# Side-chain replacements in a minibinder against a Pontiella MJ1316 domain protein

The target is an MJ1316 RNA cyclic group end recognition domain-containing protein from Pontiella, and the sequence used may be a single domain of it. The site combines a partly hydrophobic helical surface with neighboring strands and loops, where charged side chains and backbone groups are exposed.

Target sequence: METIQQLLNRIRWDENFGRGDFTVGIYDRVKDAVEFQPLENLKQENGNHFSFTVCMEGEIVTIPFHRIRAVRKNGETIWQR

Starting 65-residue minibinder: MSRLERRIAALEREIQRELDGASEPYFMSIFIHYARLRAARRRRDEALYEEVRRKFRAFLRALAQ

Predicted starting complex, target first:
């Protein structure tokens, strides 16, 4: 199984592979469901390397990186845990 | 190549250098900046480029502390 870092490095270095539309599946504990966001919608806050922020339904929420459960390329799941 | 494209390419090189030297937990943190910069390039979105640049510079300053 490819690690998430190995996958992300493929996005960096394989120009054809990297051209896709990438979404990340984030586990929502309240809904007990994985919900997908465009990769570029994630933001990094200074001084916190264990979480990211994302806007959900008009609110900025802070989410730990370990809640990322899947990655999709053009709608196809290419990595999950 | 437009001025925006040149600036984006230059910032990408900086972010790639940081990714090359990064390990967990910093790799994911840095990659987020890269992902957003790719969107700015794809959309030719100068405002997004400027936000990524500002946040990446602040991120680097926080690491130096």

All structures and outcomes are computed from models of the complex, not measured. Each round makes replacements in the working design, the best binder predicted up to that point.

## 1. p.Leu19Gln and p.Phe31Trp

Together, p.Leu19Gln and p.Phe31Trp are predicted to be strongly unfavorable for binding. In the starting binder, Leu19 of helix 1 rests against target Arg12, and Phe31 of helix 2 meets target Leu8, Ile11 and Arg12. The variant cannot be placed reliably on the target. Added polarity or crowding by the larger ring could be responsible, and the starting design is retained.

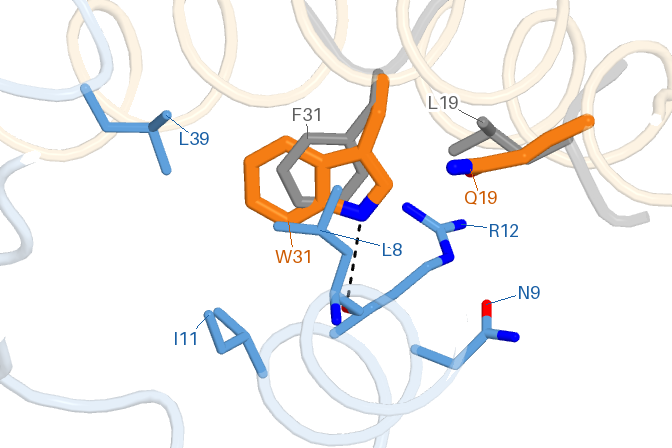
Binder p.Leu19Gln and p.Phe31Trp (old side chains gray, new orange) with target Leu8, Ile11 and Arg12 (blue). In every panel, a dashed line is a polar contact in that particular model; only those that persist from model to model count as bonds in the text.

## 2. p.Ile32Val

Predicted affinity after p.Ile32Val stands about level with that of the working design. Binder Ile32, in helix 2, contacts target Leu42, Lys43, Gln44, Phe52 and Phe65. The shorter valine loses only Phe52, suggesting that this contact is dispensable. The replacement is not adopted.

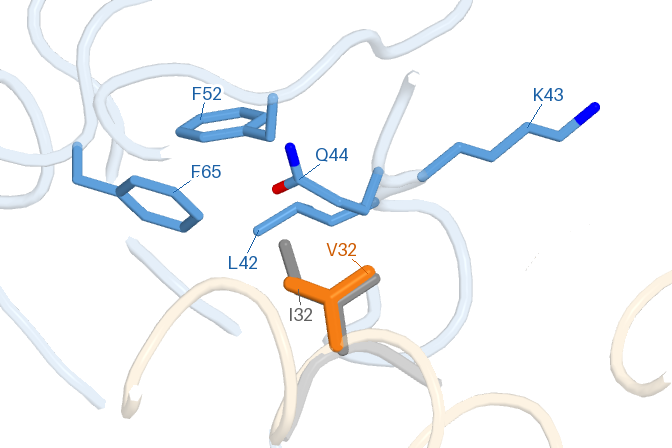
Binder p.Ile32Val with target Leu42, Lys43, Gln44, Phe52 and Phe65.

## 3. p.Tyr34Trp and p.Phe59Tyr

With p.Tyr34Trp and p.Phe59Tyr, modelled target engagement improves. In binder helix 2, Trp34 keeps the tyrosine's contact with target Arg12 and also reaches Ile11. In helix 3, Tyr59 stays against target His49 but leaves Gln44.

Nearby, binder Phe31 trades target Ile11 for Leu39, and binder Arg38 gains contact with target Phe22 and a hydrogen bond to the Gly20 backbone. Binder Arg42 loses its salt bridge to target Glu40. The broader indole may seat helix 2 better, although neither replacement is isolated. Both are carried forward.

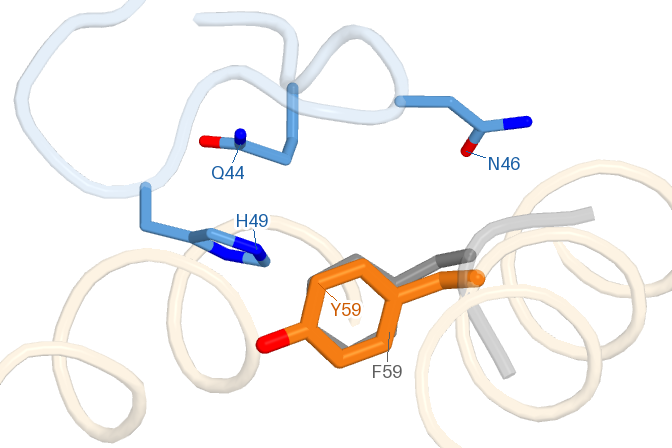
Binder p.Phe59Tyr with target Gln44, Asn46 and His49.

## 4. p.Ser29Ala and p.Trp34Leu

The computed annotation for p.Ser29Ala with p.Trp34Leu is strongly affinity-reducing. In binder helix 2, the pair removes a hydroxyl that hydrogen-bonds to target Gln44 and a ring that covers target Ile11 and Arg12. No dependable bound arrangement emerges, so this round cannot tell which loss matters. The working design stands.

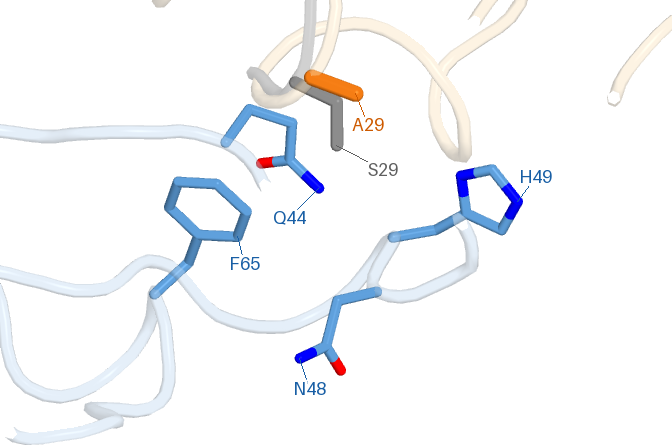
Binder p.Ser29Ala, overlaid on the earlier design's pose, with target Gln44, Asn48, His49 and Phe65.

## 5. p.Gln16Asp

Variant p.Gln16Asp is predicted to be roughly affinity-preserving. The hydrogen bond from binder Gln16, in helix 1, to target Arg12 becomes a salt bridge. Either polar partner appears adequate, perhaps because the cost of desolvating a charge offsets its attraction. Glutamine is retained.

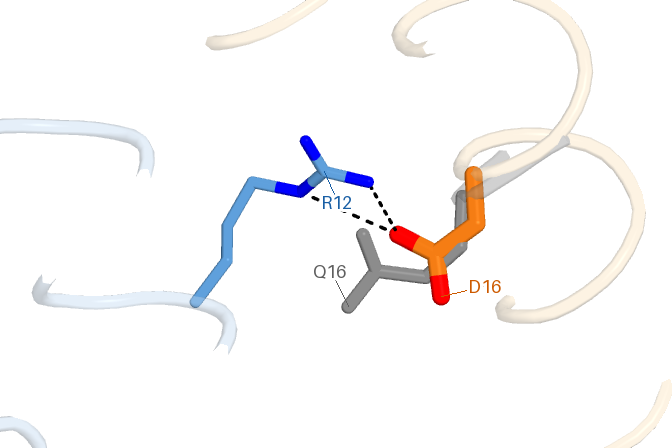
Binder p.Gln16Asp with target Arg12.

## 6. p.Phe27Leu and p.Arg36Glu

The design with p.Phe27Leu and p.Arg36Glu is expected to be a much worse binder. Binder Phe27, in helix 2, lies across target Gln5, Leu8 and Asn9, whereas leucine exchanges Asn9 for Ile4. Binder Gln16 and Leu19 lose their interactions with target Arg12, and binder Met28 leaves target Leu8.

Binder Glu36 still contacts target Lys43 and removes a close pairing of positive charges, but forms no salt bridge. Disturbed packing along the target helix may outweigh any electrostatic relief. Neither replacement is kept.

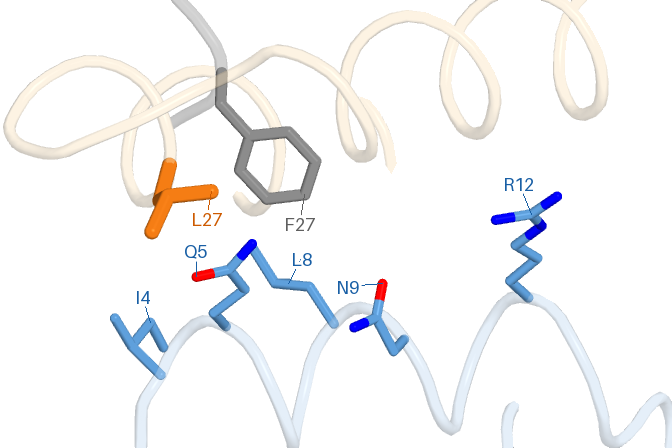
Binder p.Phe27Leu with target Ile4, Gln5, Leu8, Asn9 and Arg12.

## 7. p.Tyr26Phe and p.Ile32Thr

The pair p.Tyr26Phe and p.Ile32Thr is predicted to be about neutral for binding. Binder residue 26, in helix 2, meets target His49 with or without its hydroxyl. Binder Thr32 has narrower packing than isoleucine, retaining target Leu42 and Phe65, but hydrogen-bonds to the Gln44 backbone. Binder His33 also takes over from Ser29 in bonding to target Gln44. Polar gains may balance packing losses, and the working design is unchanged.

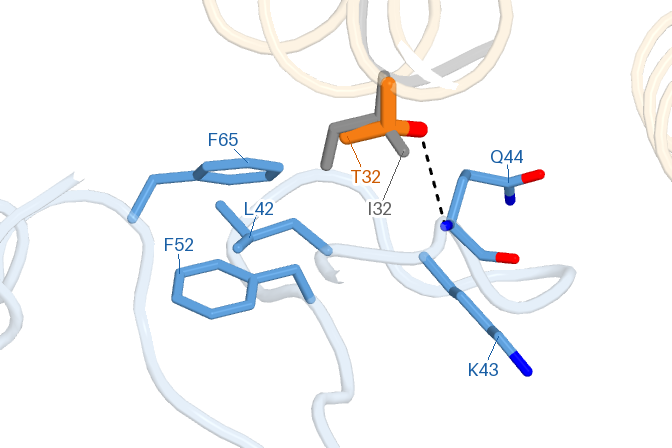
Binder p.Ile32Thr with target Leu42, Lys43, Gln44, Phe52 and Phe65.

## 8. p.Ala35Leu and p.Arg36Gln

Computed affinity after p.Ala35Leu and p.Arg36Gln falls below that of the working design. In binder helix 2, Leu35 contacts target Leu39 as alanine does. Binder Gln36 remains against target Lys43, without the like charge, and hydrogen-bonds to the Glu40 and Leu42 backbone.

However, binder Phe31 loses target Leu39, and binder Arg38 loses target Gly20 and Phe22. The bulkier leucine may displace these neighbors, though its effect is not isolated. The pair is dropped.

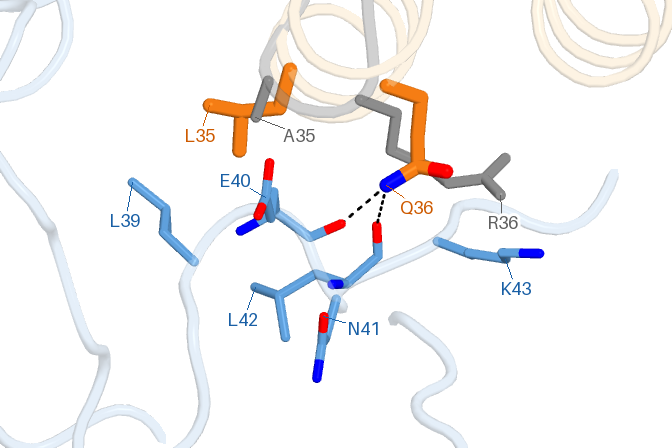
Binder p.Ala35Leu and p.Arg36Gln with target Leu39, Glu40, Leu42 and Lys43.

## 9. p.Ser29Ala and p.Ala62Gln

With p.Ser29Ala and p.Ala62Gln, predicted target engagement improves. Binder Ala29 gives up the hydrogen bond to target Gln44 but still touches that residue. In binder helix 3, where Ala62 has no consistent partner, glutamine reaches target Asn46 and hydrogen-bonds to the Gly47 backbone.

This added hold on the loop plausibly contributes, and both replacements join the working design. Alanine's acceptability here also makes p.Trp34Leu the likelier cause of the loss in round 4.

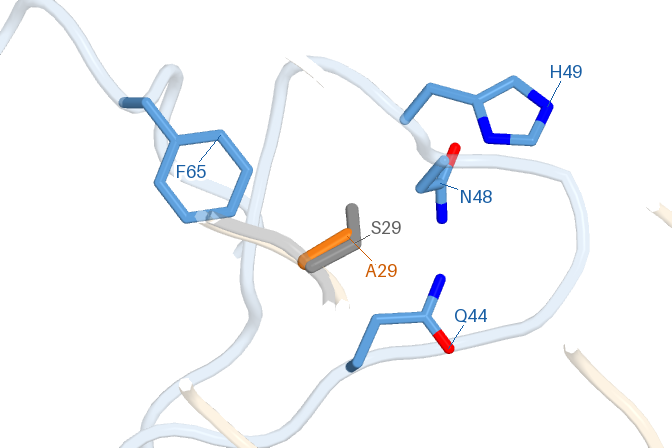
Binder p.Ser29Ala with target Gln44, Asn48, His49 and Phe65.

## 10. p.Phe27Leu and p.Leu63Ala

The prediction for p.Phe27Leu with p.Leu63Ala is a large reduction in affinity. Binder residue 63, in helix 3, only grazes target His49 in either form. Binder Leu27 again misses target Asn9, binder Met28 leaves target Leu8, and binder Gln16 and Phe31 lose interactions with target Arg12. The resemblance to round 6 points toward loss of the aromatic ring as the cause. Both replacements are discarded.

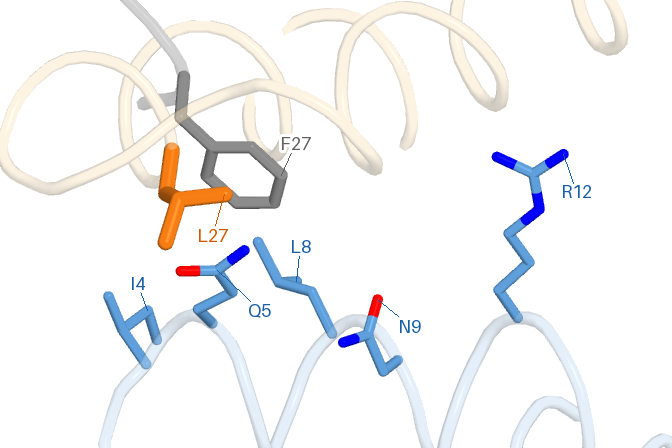
Binder p.Phe27Leu with target Ile4, Gln5, Leu8, Asn9 and Arg12.

## 11. p.Gln16Leu and p.Met28Ile

The variant combining p.Gln16Leu and p.Met28Ile is modelled as affinity-lowering. Binder Leu16 cannot reproduce the hydrogen bond to target Arg12 and scarcely reaches it. In binder helix 2, the shorter, branched Ile28 keeps target Leu8 and Phe65 but loses Ile4.

Neighboring contacts shift, with target Ile11 passing from binder Trp34 to Phe31. Lost polarity, lost reach or both could explain the decline, and neither replacement is adopted.

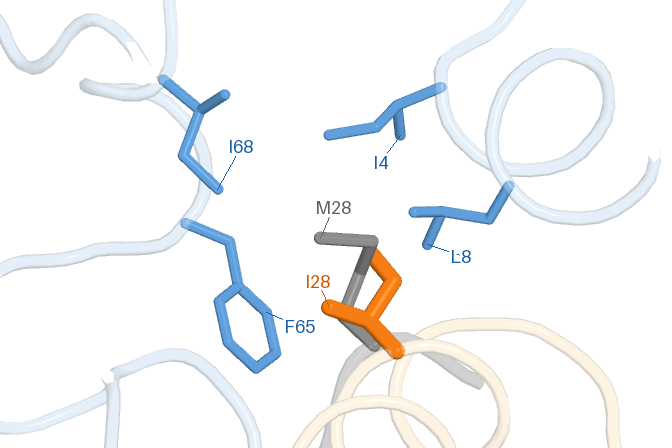
Binder p.Met28Ile with target Ile4, Leu8, Phe65 and Ile68.

## 12. p.Pro25Arg

The p.Pro25Arg variant is expected to be a better binder. Near the start of binder helix 2, proline contacts target His49 and Phe50, while arginine retains only Phe50. Binder Ala29 and Gln62 move their packing from target Gln44 and Asn46, respectively, to His49, and binder His33 gains a hydrogen bond to target Gln44.

The arginine's own contacts do not explain the gain, which may come from resettling against the target loop. The replacement is carried forward.

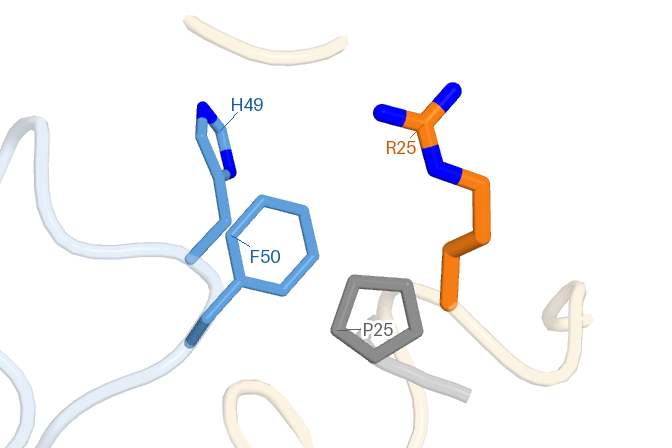
Binder p.Pro25Arg with target His49 and Phe50.

## 13. p.Arg38Leu

The replacement p.Arg38Leu is predicted to be strongly unfavorable for binding. Binder Arg38, in helix 2, hydrogen-bonds to the backbone of target Gly18 and Gly20 and lies against Phe22. Leucine has no side-chain donors and makes no lasting contact. Binder Arg42 also loses its bond to target Gly20, and its new salt bridge to target Glu40 apparently cannot compensate. Arginine is retained.

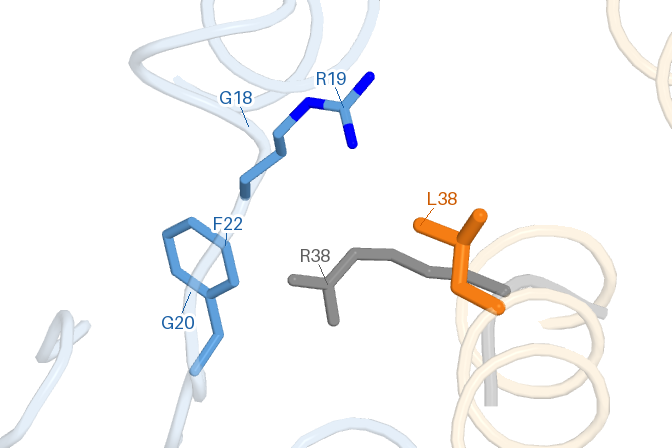
Binder p.Arg38Leu with target Gly18, Arg19, Gly20 and Phe22.

## 14. p.Arg38Gln

Predicted affinity after p.Arg38Gln stands far below that of the working design. Glutamine can donate hydrogen bonds, yet it too fails to hold target Gly18, Gly20 or Phe22, while binder Arg42 again pairs with target Glu40. Polarity alone therefore seems insufficient, and the position probably needs arginine's length and guanidinium group. The replacement is rejected.

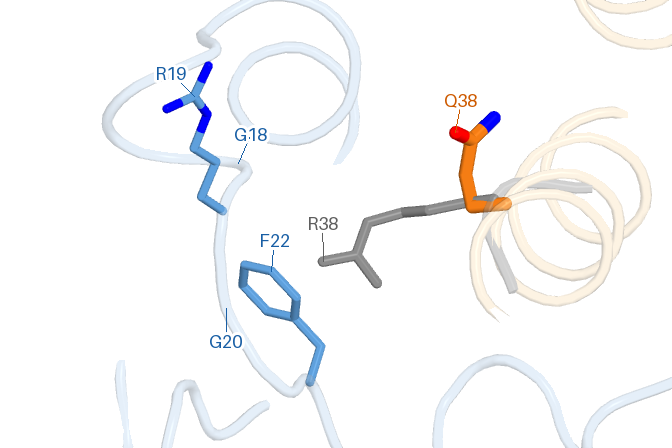
Binder p.Arg38Gln with target Gly18, Arg19, Gly20 and Phe22.

## 15. p.Phe27Leu and p.Arg42Gln

With p.Phe27Leu and p.Arg42Gln, modelled target engagement is greatly reduced. The binder loses its ring against target Gln5, Leu8 and Asn9, along with a helix 2 arginine that bonds to the target Gly20 backbone and pairs with Asp21. The variant's placement is too uncertain to assign contacts. Since p.Phe27Leu accompanies large losses in earlier rounds, little can be inferred about binder Arg42. Neither replacement is kept.

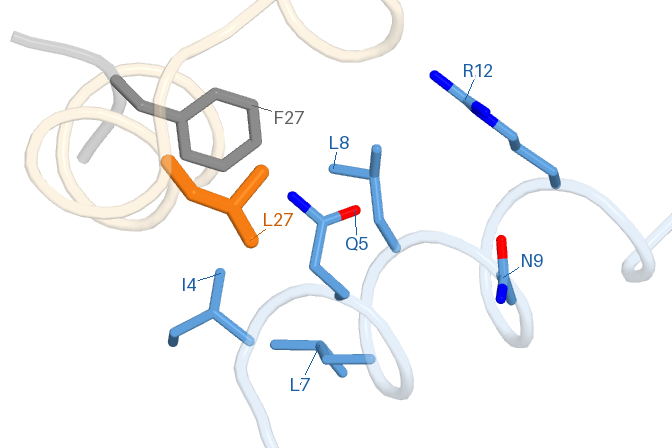
Binder p.Phe27Leu with target Ile4, Gln5, Leu8, Asn9 and Arg12.

## 16. p.Phe27Tyr and p.Ile32Leu

The computed annotation for p.Phe27Tyr with p.Ile32Leu is approximately affinity-neutral. Binder Tyr27 preserves the ring's contacts and adds hydrogen bonds to target Asn9 and Arg12, while binder Leu32 meets the same residues as isoleucine. Binder Arg42 switches from target Gly20 and Asp21 to Glu40. The result fits an aromatic preference at binder position 27, with no evident net gain from the added bonds. The working design is unchanged.

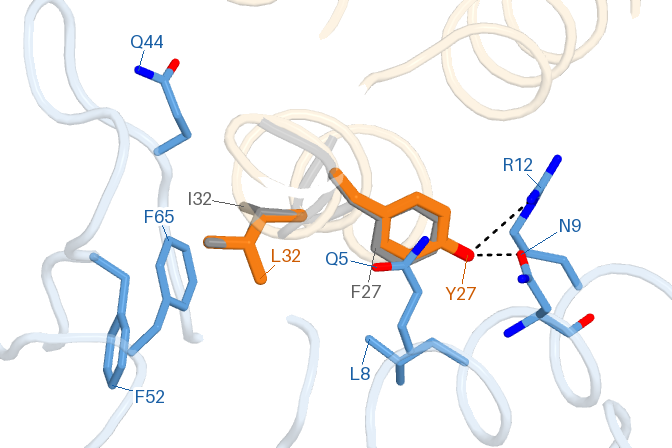
Binder p.Phe27Tyr and p.Ile32Leu with target Leu8, Asn9, Arg12, Gln44 and Phe65.

## Final design and target preferences

The overall best design comes from round 12 and carries p.Pro25Arg, p.Ser29Ala, p.Tyr34Trp, p.Phe59Tyr and p.Ala62Gln. It is predicted to bind far better than the starting design, with a confidently modelled interface.

Final sequence: MSRLERRIAALEREIQRELDGASERYFMAIFIHWARLRAARRRRDEALYEEVRRKFRAYLRQLAQ

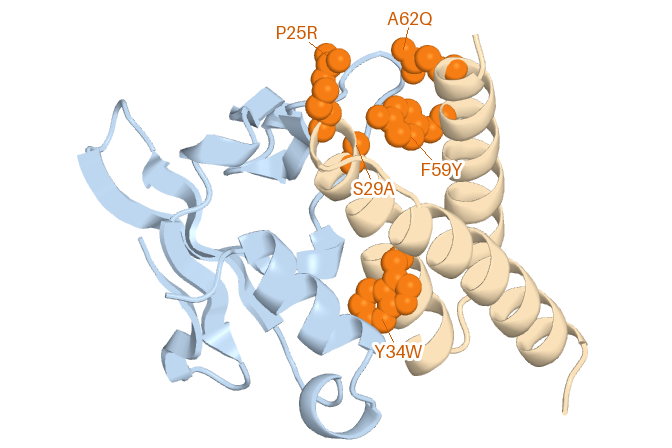
The final complex, with the target pale blue, the binder pale orange and side chains that differ from the start as orange spheres.

The predictions favor an interface carried by binder helix 2. Aromatic side chains at binder positions 27, 31 and 34, with methionine at 28, cover the target helix around Leu8, Ile11 and Arg12. Binder Arg38, which reaches the backbone of target Gly18 and Gly20, is the clearest requirement because single replacements isolate it. Binder position 32 is more permissive, accepting valine and, in paired replacements, threonine or leucine.

Along the target loop from Gln44 to Phe50, the models favor binder Arg25 over proline, together with a small Ala29, an aromatic Tyr59 and a hydrogen-bonding Gln62. The latter three each enter as half of a pair. Binder position 16 suits a polar partner for target Arg12, either glutamine or aspartate.

The predictions argue most firmly against shortening binder Arg38 or placing leucine at binder position 27. On weaker evidence from individual pairs, they also disfavor leucine at binder positions 16, 34 and 35, glutamine at 19, isoleucine at 28 and tryptophan at 31.